Researcher: The target is pyrroloquinoline quinone biosynthesis protein PqqD from Paracoccus sanguinis.

Target sequence: MVPYLPRGVRLAADPVRDLRVLQAPERALQLDPVGEAILTSLDGRTLDEIVAELAARYDAPEAVILSDVAGFLDDLIARRMVFVRSA

Starting antibody Fv, numbered sequentially along each chain: VH: QVQLVQSGAEVKETGESLNISCKVSGNSKSSGFISWVRQMPGNGLEWMGRILPPFSIINYRPSFQGHVTISADKSTSTAYLQWRSLKASDTAMYYCARSVRLFGLYYTGVTPLDIWGQGTMVTVSS VL: EIVMTQSPLTLPVTPGAPASISCRSSQSLLGLVRLNYLDWYLQKPGQSPQLLIYLGSNRYSGVPDRFSGSGSGTDFTLKISRVEAEDVGVYYCMQNYRGFDFGQGTRLEIK

Folding the sequences together gives this model.
Amino acid sequence: MVPYLPRGVRLAADPVRDLRVLQAPERALQLDPVGEAILTSLDGRTLDEIVAELAARYDAPEAVILSDVAGFLDDLIARRMVFVRSA
Amino acid sequence: QVQLVQSGAEVKETGESLNISCKVSGNSKSSGFISWVRQMPGNGLEWMGRILPPFSIINYRPSFQGHVTISADKSTSTAYLQWRSLKASDTAMYYCARSVRLFGLYYTGVTPLDIWGQGTMVTVSS
Amino acid sequence: EIVMTQSPLTLPVTPGAPASISCRSSQSLLGLVRLNYLDWYLQKPGQSPQLLIYLGSNRYSGVPDRFSGSGSGTDFTLKISRVEAEDVGVYYCMQNYRGFDFGQGTRLEIK
Repeated sequence: MVPYLPRGVRLAADPVRDLRVLQAPERALQLDPVGEAILTSLDGRTLDEIVAELAARYDAPEAVILSDVAGFLDDLIARRMVFVRSA
Repeated sequence: QVQLVQSGAEVKETGESLNISCKVSGNSKSSGFISWVRQMPGNGLEWMGRILPPFSIINYRPSFQGHVTISADKSTSTAYLQWRSLKASDTAMYYCARSVRLFGLYYTGVTPLDIWGQGTMVTVSS
Repeated sequence: EIVMTQSPLTLPVTPGAPASISCRSSQSLLGLVRLNYLDWYLQKPGQSPQLLIYLGSNRYSGVPDRFSGSGSGTDFTLKISRVEAEDVGVYYCMQNYRGFDFGQGTRLEIK
């Protein structure tokens, strides 16, 4: 499956606070660096490909990465800020 | 390698207090929840609660809330399970287990219990 | 609270034979990313539990490939393609979708 940002949702900067945010039409969510890394990986890749790349980047077990990415994306899907499609 | 090292076995009487510990040792690039799991003699595993050190989030199984206290020490990487007044039914093996998290606190995803302590046997005589 | 029901509770197996353990949940464990928040653990005699399978079907590091997890929603299965003596112990499923609940355990025995 392929997670992606729907129309109207984008990564942006908060110039006042020097922060990264996930911007939607009526709200924004503050991101930490790891949340930003996950969301910048939503470029047409599958979840499995994202997990493999992040596991290598953070030198961490795929079990940890997959579980954390799944929970993060579940939260954003529930907020309608991330959608999923078939590969 | 990250390891969870628990305090030693305890033999106690009903009504006594008890504090058992779970120390996280080794270098870790990530934080994680420490869960406490009870195993009564001859029985299965029972999740009791968890803490995300240092000091931010504690979750209890409702049946254990008010009966035990879960805490941690910010300076020693140690989690604690505490009883104010032990009952004979508290006789059990107690495990701590780590749920490693790479990401920050507002990510509420759950990870499996991938590293377990050796267990602490608690025997409470009436 | 999600009730996790395992069957059988005791499973005698001839060495080299396959084994299958069922786990059913009272609620669906399928997340919005279409992954199941269901883990499998093994507790060998006298040892702490160890993780075998996470998110329904993923083998944890170092777990032999004769172990496999399958199922979705409310019905899950752990399979061992060829049982070895070292596989003796109690197998637990655990849900971590809404809270944390273990099944009652399945004791695998060599007969």

Modeller: All structures and binding outcomes here are computed predictions, with no affinity measurements behind them.

Researcher: Does heavy-chain G104N with light-chain L35F, in CDR-H3 and CDR-L1, hold the target more firmly than the starting design?

Modeller: The start has no reliable pose, so the old residues have no assignable contacts. Predicted binding is about the same. The mutant cannot be placed confidently either, and the start remains the incumbent.

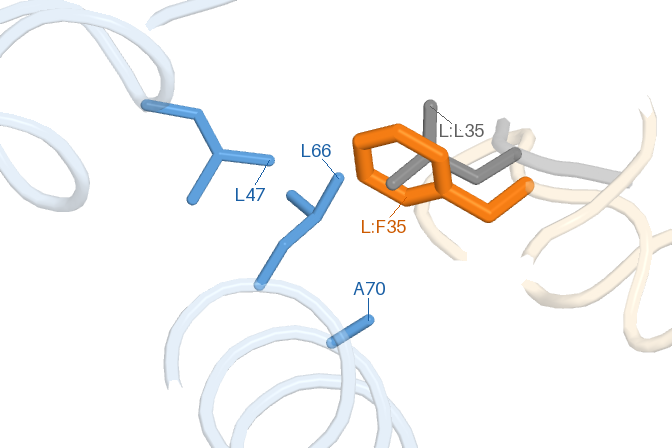
Light-chain L35F near target L47, L66 and A70, with the old side chain gray, the new one orange and target residues blue. Throughout, dashed lines are the polar contacts of just the one model drawn; some don't hold up in repeat predictions, and the text doesn't count them.

Researcher: At those same positions, would heavy-chain G104A with light-chain L35Q bind less well than the incumbent?

Modeller: No, about as well in the prediction. The pose is still uncertain, so this reveals little about either position, and the incumbent stays.

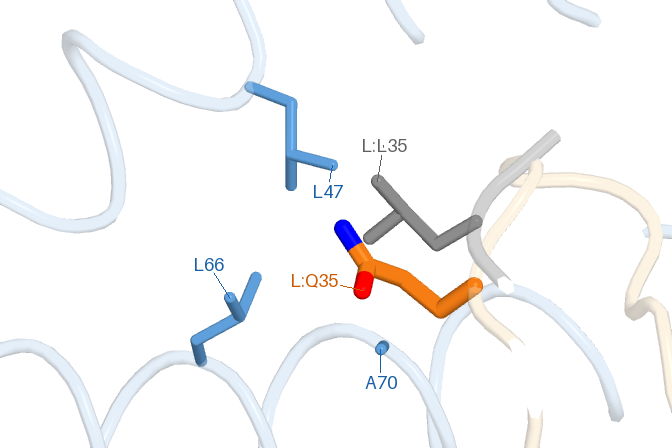
Light-chain L35Q with target L47, L66 and A70.

Researcher: How does heavy-chain L102A with light-chain N58D, in CDR-H3 and CDR-L2, look for binding?

Modeller: Neither old residue has a known partner. The outlook is poor: predicted binding deteriorates. The mutant trims a hydrophobic side chain and adds a negative charge, but without a dependable pose I cannot say which matters.

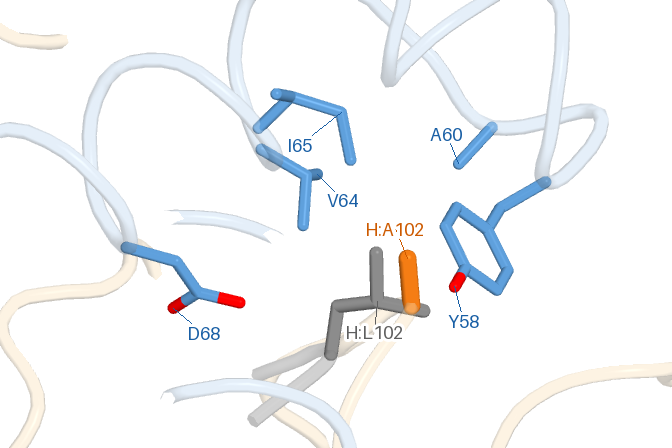
Heavy-chain L102A with target Y58, V64, I65 and D68.

Researcher: Rank heavy-chain R101K with light-chain Y37W, in CDR-H3 and CDR-L1, against the incumbent. Which binds more strongly?

Modeller: Again the old contacts are unknown. The mutant is predicted to be stronger and becomes the incumbent. A pose emerges: light-chain W37 lies against target A70 and G71 and hydrogen-bonds to D74, while heavy-chain K101 grazes target D68. Those small helix residues plausibly leave room for a broad indole ring, though neither change is tested alone.

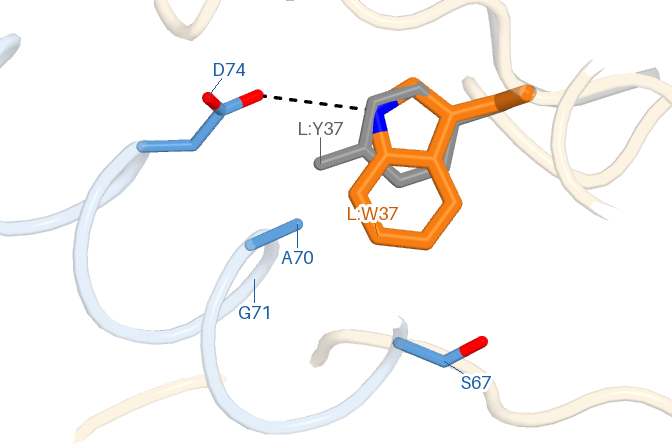
Light-chain Y37W with target S67, A70, G71 and D74.

Researcher: Heavy-chain F103 touches target V34, heavy-chain Y106 meets target L29 and Q30 with a hydrogen bond to the Q30 backbone, and light-chain R34 touches target M1. I'm curious whether heavy-chain F103L/Y106R with light-chain R34G binds more firmly.

Modeller: Yes, more firmly by prediction, and all three carry forward. Heavy-chain L103 reaches target V34, I38, D68 and F72, suggesting that leucine fits this mostly hydrophobic site better than a flat ring. Heavy-chain R106 hydrogen-bonds to target Q30. Light-chain G34 makes no lasting contact, but its neighbour V33 gains target I77. The credit cannot be divided.

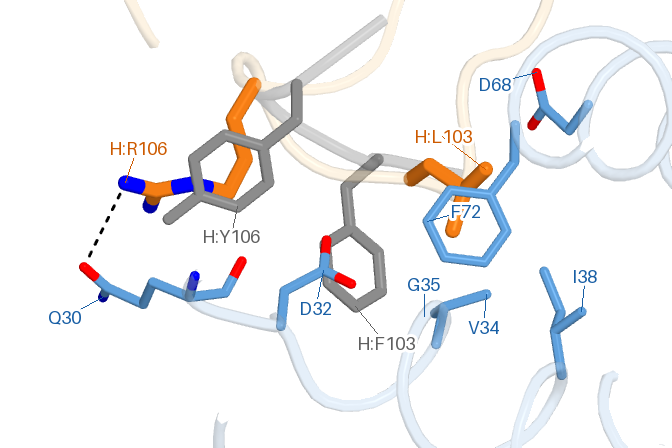
Heavy-chain F103L/Y106R with target Q30, V34, I38, D68 and F72.

Researcher: Heavy-chain G109 and V110 only brush target G71 and S67, respectively. Would G109D/V110E bind less well?

Modeller: Yes, the prediction is weaker. Heavy-chain D109 has no stable partner and E110 skims target S67 and G71, although heavy-chain T108 gains target D68. The added carboxylates probably sit badly beside a helix already carrying D68, D74 and D75.

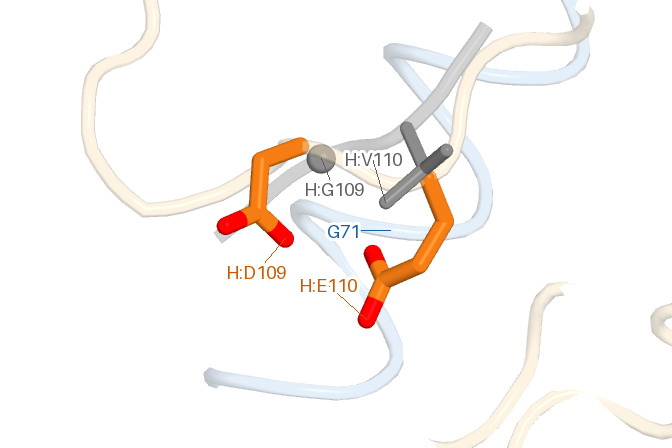
Heavy-chain G109D/V110E with target G71.

Researcher: Heavy-chain Y107 touches target F72 and hydrogen-bonds to the Q30 backbone, while light-chain G31 grazes target D74. How does heavy-chain Y107W with light-chain G31S look?

Modeller: Poor, with computed binding declining. Yet heavy-chain W107 spreads over target L29, F72, D75 and L76, light-chain S31 hydrogen-bonds to target D74, and light-chain W37 gains target S67. These contacts do not explain the decline; a busier interface need not be better.

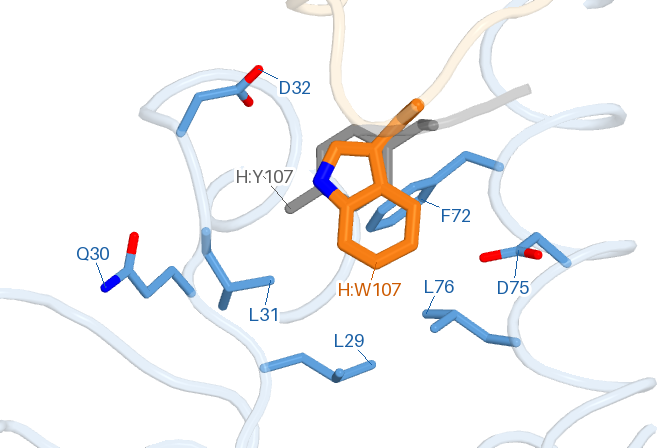
Heavy-chain Y107W with target L29, Q30, F72, D75 and L76.

Researcher: Heavy-chain L102 rests on target V34, V64 and I65, its backbone bonding to D68, and heavy-chain D114 lightly touches target V64. How does L102Y/D114N rank?

Modeller: The incumbent is predicted to bind more strongly. Heavy-chain Y102 keeps the backbone bond and target V64 but trades V34 and I65 for Y58 and A60. Heavy-chain N114 loses contact, and light-chain L55 loses target S67. Since alanine at heavy-chain 102 also appears in a weaker mutant, leucine may be the best size, though both came with another change.

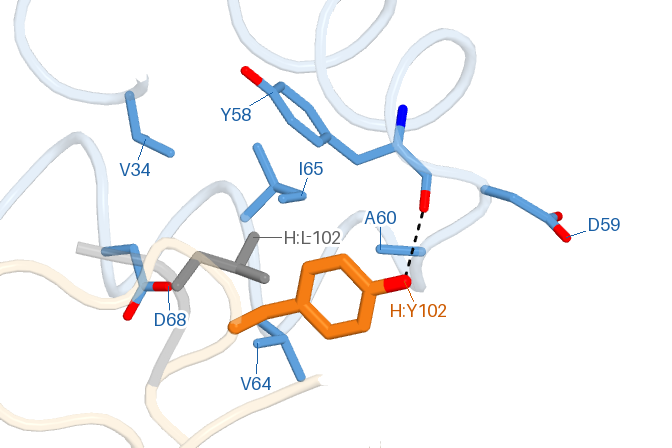
Heavy-chain L102Y with target V34, Y58, A60, V64, I65 and D68.

Researcher: Heavy-chain T111 contacts target V64 and S67, and light-chain L55, in CDR-L2, contacts target L66 and S67. Does heavy-chain T111G with light-chain L55F grip more firmly?

Modeller: Yes, modelled binding is firmer, making this the incumbent. Heavy-chain G111 just grazes target S67, while light-chain F55 extends to target A70. Light-chain L35 gains target L47 and light-chain Y54 gains target E62, though light-chain V33 stops resting against target D74. Removing bulk on one chain and adding it on the other may seat the helix better.

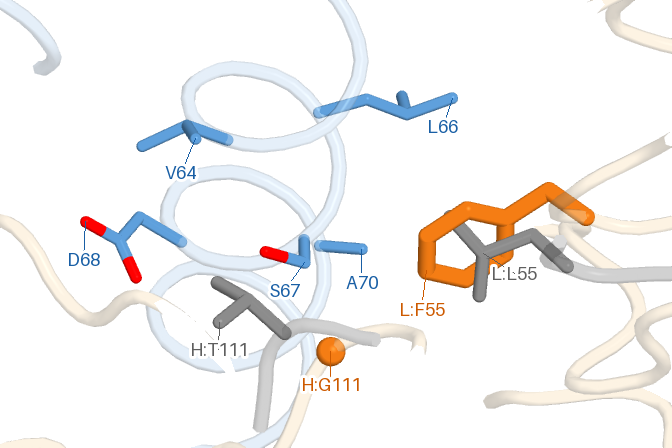
Light-chain L55F and heavy-chain T111G with target V64, L66, S67 and A70.

Researcher: Heavy-chain L103 fills the target V34, I38 and F72 site and bonds to D68 through its backbone, while heavy-chain G111 sits by target S67. Would L103E/G111E bind less well?

Modeller: Yes, it is expected to. Heavy-chain E103 retains only a glancing contact with target V34, and E111, against target S67, brings its charge near D68. Lost hydrophobic burial and repulsion probably outweigh the new contacts of heavy-chain L102 and L105.

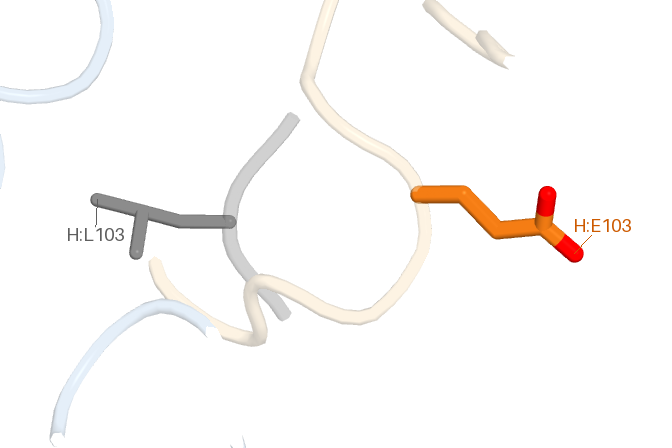
Heavy-chain L103E, with the old binder laid onto the new pose and no target residue close enough to draw.

Researcher: Light-chain framework residue Y54 lies along target E62, A63 and L66, hydrogen-bonding to the A63 backbone. How does light-chain Y54W look, together with heavy-chain G111S beside target S67?

Modeller: Very poor: predicted binding falls sharply. Light-chain W54 keeps those neighbours but loses the hydrogen bond, and heavy-chain S111 merely brushes target V64 and S67. Light-chain Y60 loses target A63, and light-chain V33 trades target L47 for D74. Extra bulk at either position may unseat the helix.

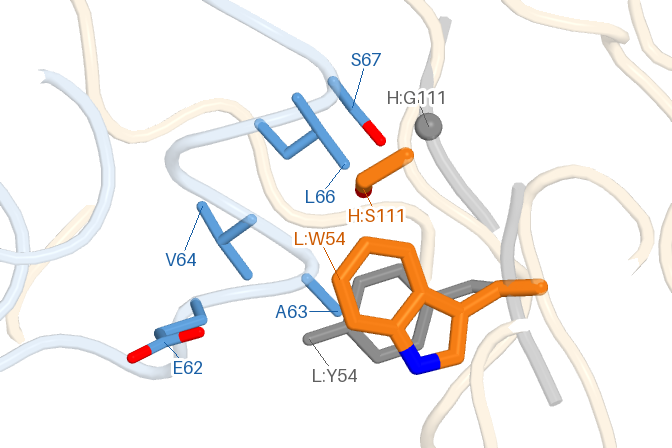
Light-chain Y54W and heavy-chain G111S with target E62, A63, V64, L66 and S67.

Researcher: Light-chain G31 grazes target D74, while light-chain W37 covers target A70 and G71 and bonds to D74. Which binds more strongly, G31H/W37M or the incumbent?

Modeller: The incumbent, by a wide predicted margin. The mutant has no trustworthy pose. Methionine offers neither the indole's flat face nor its hydrogen-bond donor, a plausible cause, although histidine could also disturb the loop.

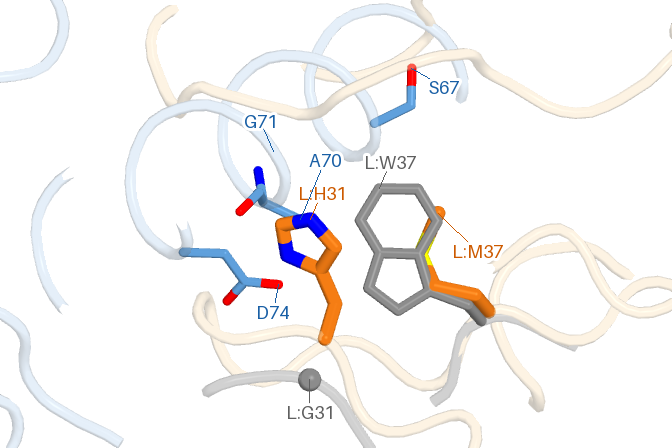
Light-chain G31H/W37M laid onto the earlier design's pose, with target S67, A70, G71 and D74.

Researcher: Heavy-chain K101 scarcely meets target D68, and light-chain L35 lies against target L47 and L66. I'd like to know whether heavy-chain K101R with light-chain L35T holds on more firmly.

Modeller: No, far less firmly in the model. Heavy-chain R101 still only grazes target D68. Light-chain T35 exchanges both leucines for target A70, which light-chain F55 loses, while heavy-chain L102 gains target Y58. Threonine seems too short and polar for that patch. The earlier neutral changes at light-chain 35 came before any reliable pose, so they say little here.

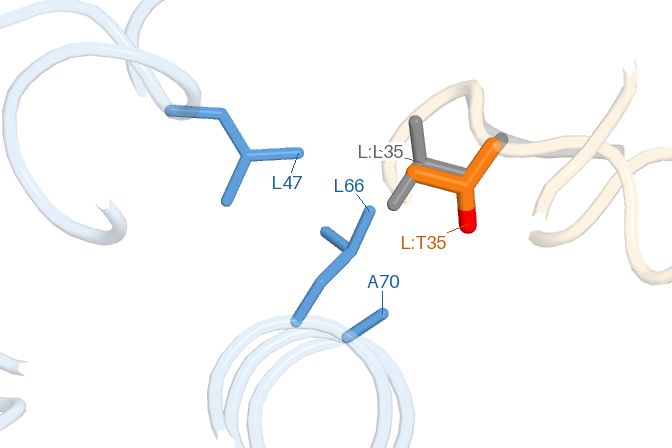
Light-chain L35T with target L47, L66 and A70.

Researcher: Heavy-chain R106 bonds to the target Q30 backbone, light-chain G31 skims target D74, and light-chain F55 covers target L66, S67 and A70. Would heavy-chain R106K with light-chain G31P/F55L bind less well?

Modeller: Yes, predicted binding is much weaker, and the pose becomes uncertain. Proline could distort CDR-L1, and lysine may not reproduce arginine's bond. Leucine at light-chain 55 supported a pose earlier, so that reversal alone seems an unlikely explanation.

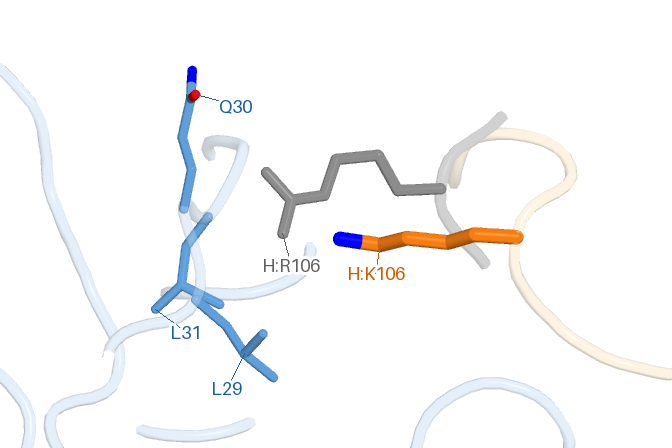
Heavy-chain R106K with target L29, Q30 and L31.

Researcher: Light-chain V33 nestles among target L47, A70, L73 and I77, and both its backbone and light-chain W37, over target A70 and G71, bond to target D74. How does V33T/W37R look?

Modeller: Very poor, with a large computed decline. Light-chain T33 adds a hydrogen bond to target D74 but keeps only L73 of its hydrophobic partners. Light-chain R37 bonds to the target S67 backbone instead of D74, and heavy-chain L103 loses its bond to target D68. New polar contacts apparently cannot replace the snug nonpolar fit.

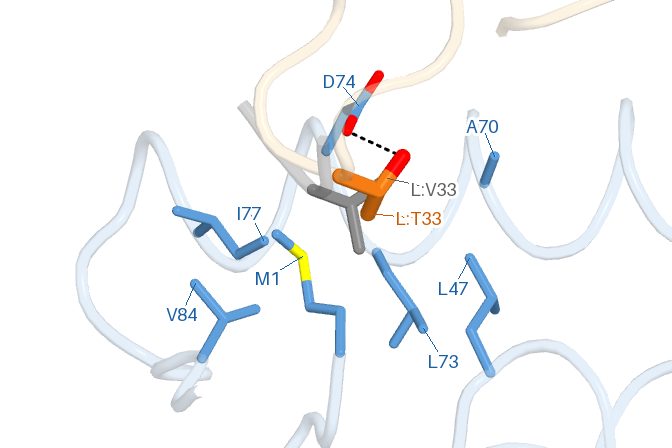
Light-chain V33T with target L47, A70, L73, D74 and I77.

Researcher: Heavy-chain V100 touches target V64, while heavy-chain Y107 touches target F72 and bonds to the Q30 backbone. Rank V100R/Y107F against the incumbent.

Modeller: The mutant appears stronger in the prediction and takes over. Heavy-chain R100 keeps target V64, and F107 lies against target L29 and F72, so the tyrosine's hydrogen bond looks dispensable. Heavy-chain T108 gains a bond to the target G71 backbone, the heavy-chain G111 backbone bonds to target S67, and heavy-chain P112 meets target A63, though light-chain V33 loses target L47. CDR-H3 may settle better, and arginine may suit the acidic surroundings, although no salt bridge appears.

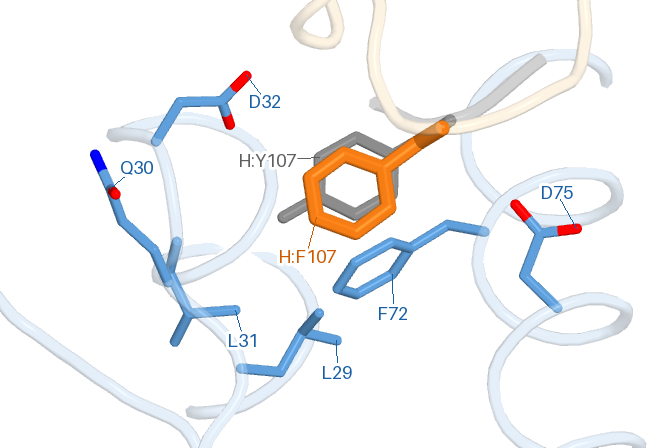
Heavy-chain Y107F with target L29, Q30, F72 and D75.

Researcher: Heavy-chain R100 and R106 rest against target V64 and Q30, respectively. Does R100I/R106H leave the target more firmly bound?

Modeller: No, less firmly by prediction. Heavy-chain I100 keeps target V64, but H106 hardly reaches target Q30. Heavy-chain F107 loses target L29, heavy-chain G111 its bond to target S67, and light-chain Y54 target E62, though light-chain V33 regains target L47. Reduced reach or positive charge could be responsible.

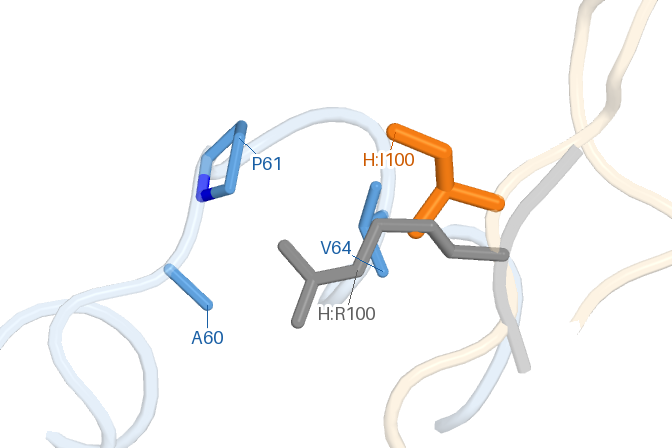
Heavy-chain R100I with target A60, P61 and V64.

Researcher: Heavy-chain L103 contacts target V34, I38, D68 and F72, and light-chain Y54 contacts target E62, A63 and L66. Would heavy-chain L103I with light-chain Y54N bind less well?

Modeller: Yes, far less well in the prediction, with no dependable pose. Isoleucine branches nearer the backbone and may fit poorly, while asparagine removes an aromatic surface. Either could account for it.

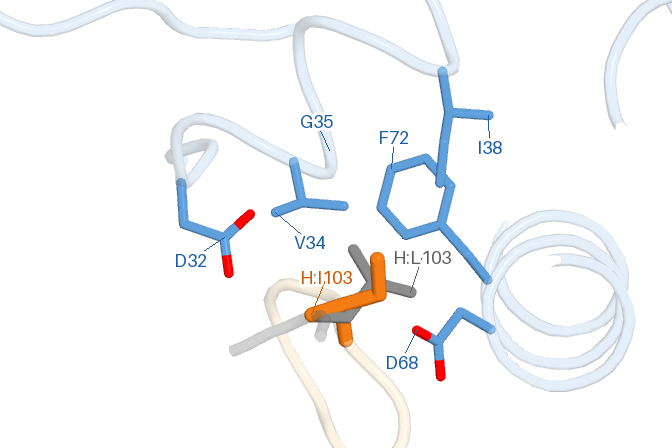
Heavy-chain L103I with target V34, I38, D68 and F72.

Researcher: Which design is best overall?

Modeller: The incumbent, carrying heavy-chain V100R/R101K/F103L/Y106R/Y107F/T111G and light-chain R34G/Y37W/L55F. It has a confident modelled interface and is predicted to bind far better than the start.

Final sequences: VH: QVQLVQSGAEVKETGESLNISCKVSGNSKSSGFISWVRQMPGNGLEWMGRILPPFSIINYRPSFQGHVTISADKSTSTAYLQWRSLKASDTAMYYCARSRKLLGLRFTGVGPLDIWGQGTMVTVSS VL: EIVMTQSPLTLPVTPGAPASISCRSSQSLLGLVGLNWLDWYLQKPGQSPQLLIYFGSNRYSGVPDRFSGSGSGTDFTLKISRVEAEDVGVYYCMQNYRGFDFGQGTRLEIK

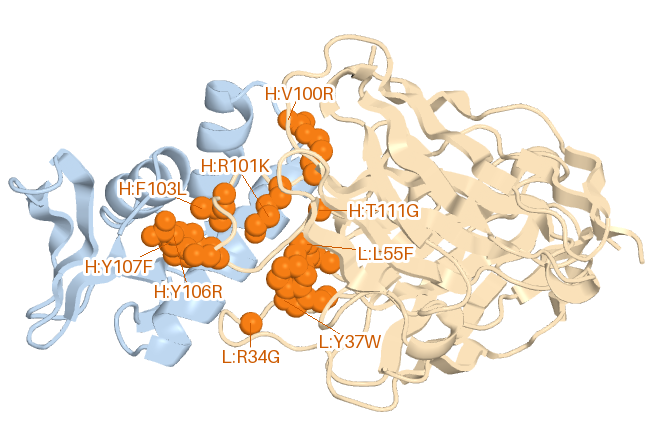
The final complex, with the target pale blue, the binder pale orange and side chains that differ from the start as orange spheres.

Researcher: What does this target want from a binder?

Modeller: The predictions favor CDR-H3 and the light chain clasping the target helix around E62 to A78, though combined changes leave individual preferences inferred.

On the heavy chain, they favor leucines at 102 and 103, against target V64 and the V34, I38 and F72 site, with backbone bonds to D68. Arginine suits 100 and 106, phenylalanine at 107 meets target L29 and F72, threonine at 108 bonds to target G71 and D75, and glycine at 111 leaves room beside target S67.

On the light chain, they favor aliphatic side chains at 32, 33 and 35, facing target L47, L66, L73 and I77. The rings of W37, Y54 and F55 lie along the helix, while W37 and the backbones of 32 and 33 bond to target D74.

They disfavor added acidic residues in CDR-H3, polar replacements at hydrophobic contacts, larger rings at heavy-chain 107 or light-chain 54, and giving up light-chain G31 or W37.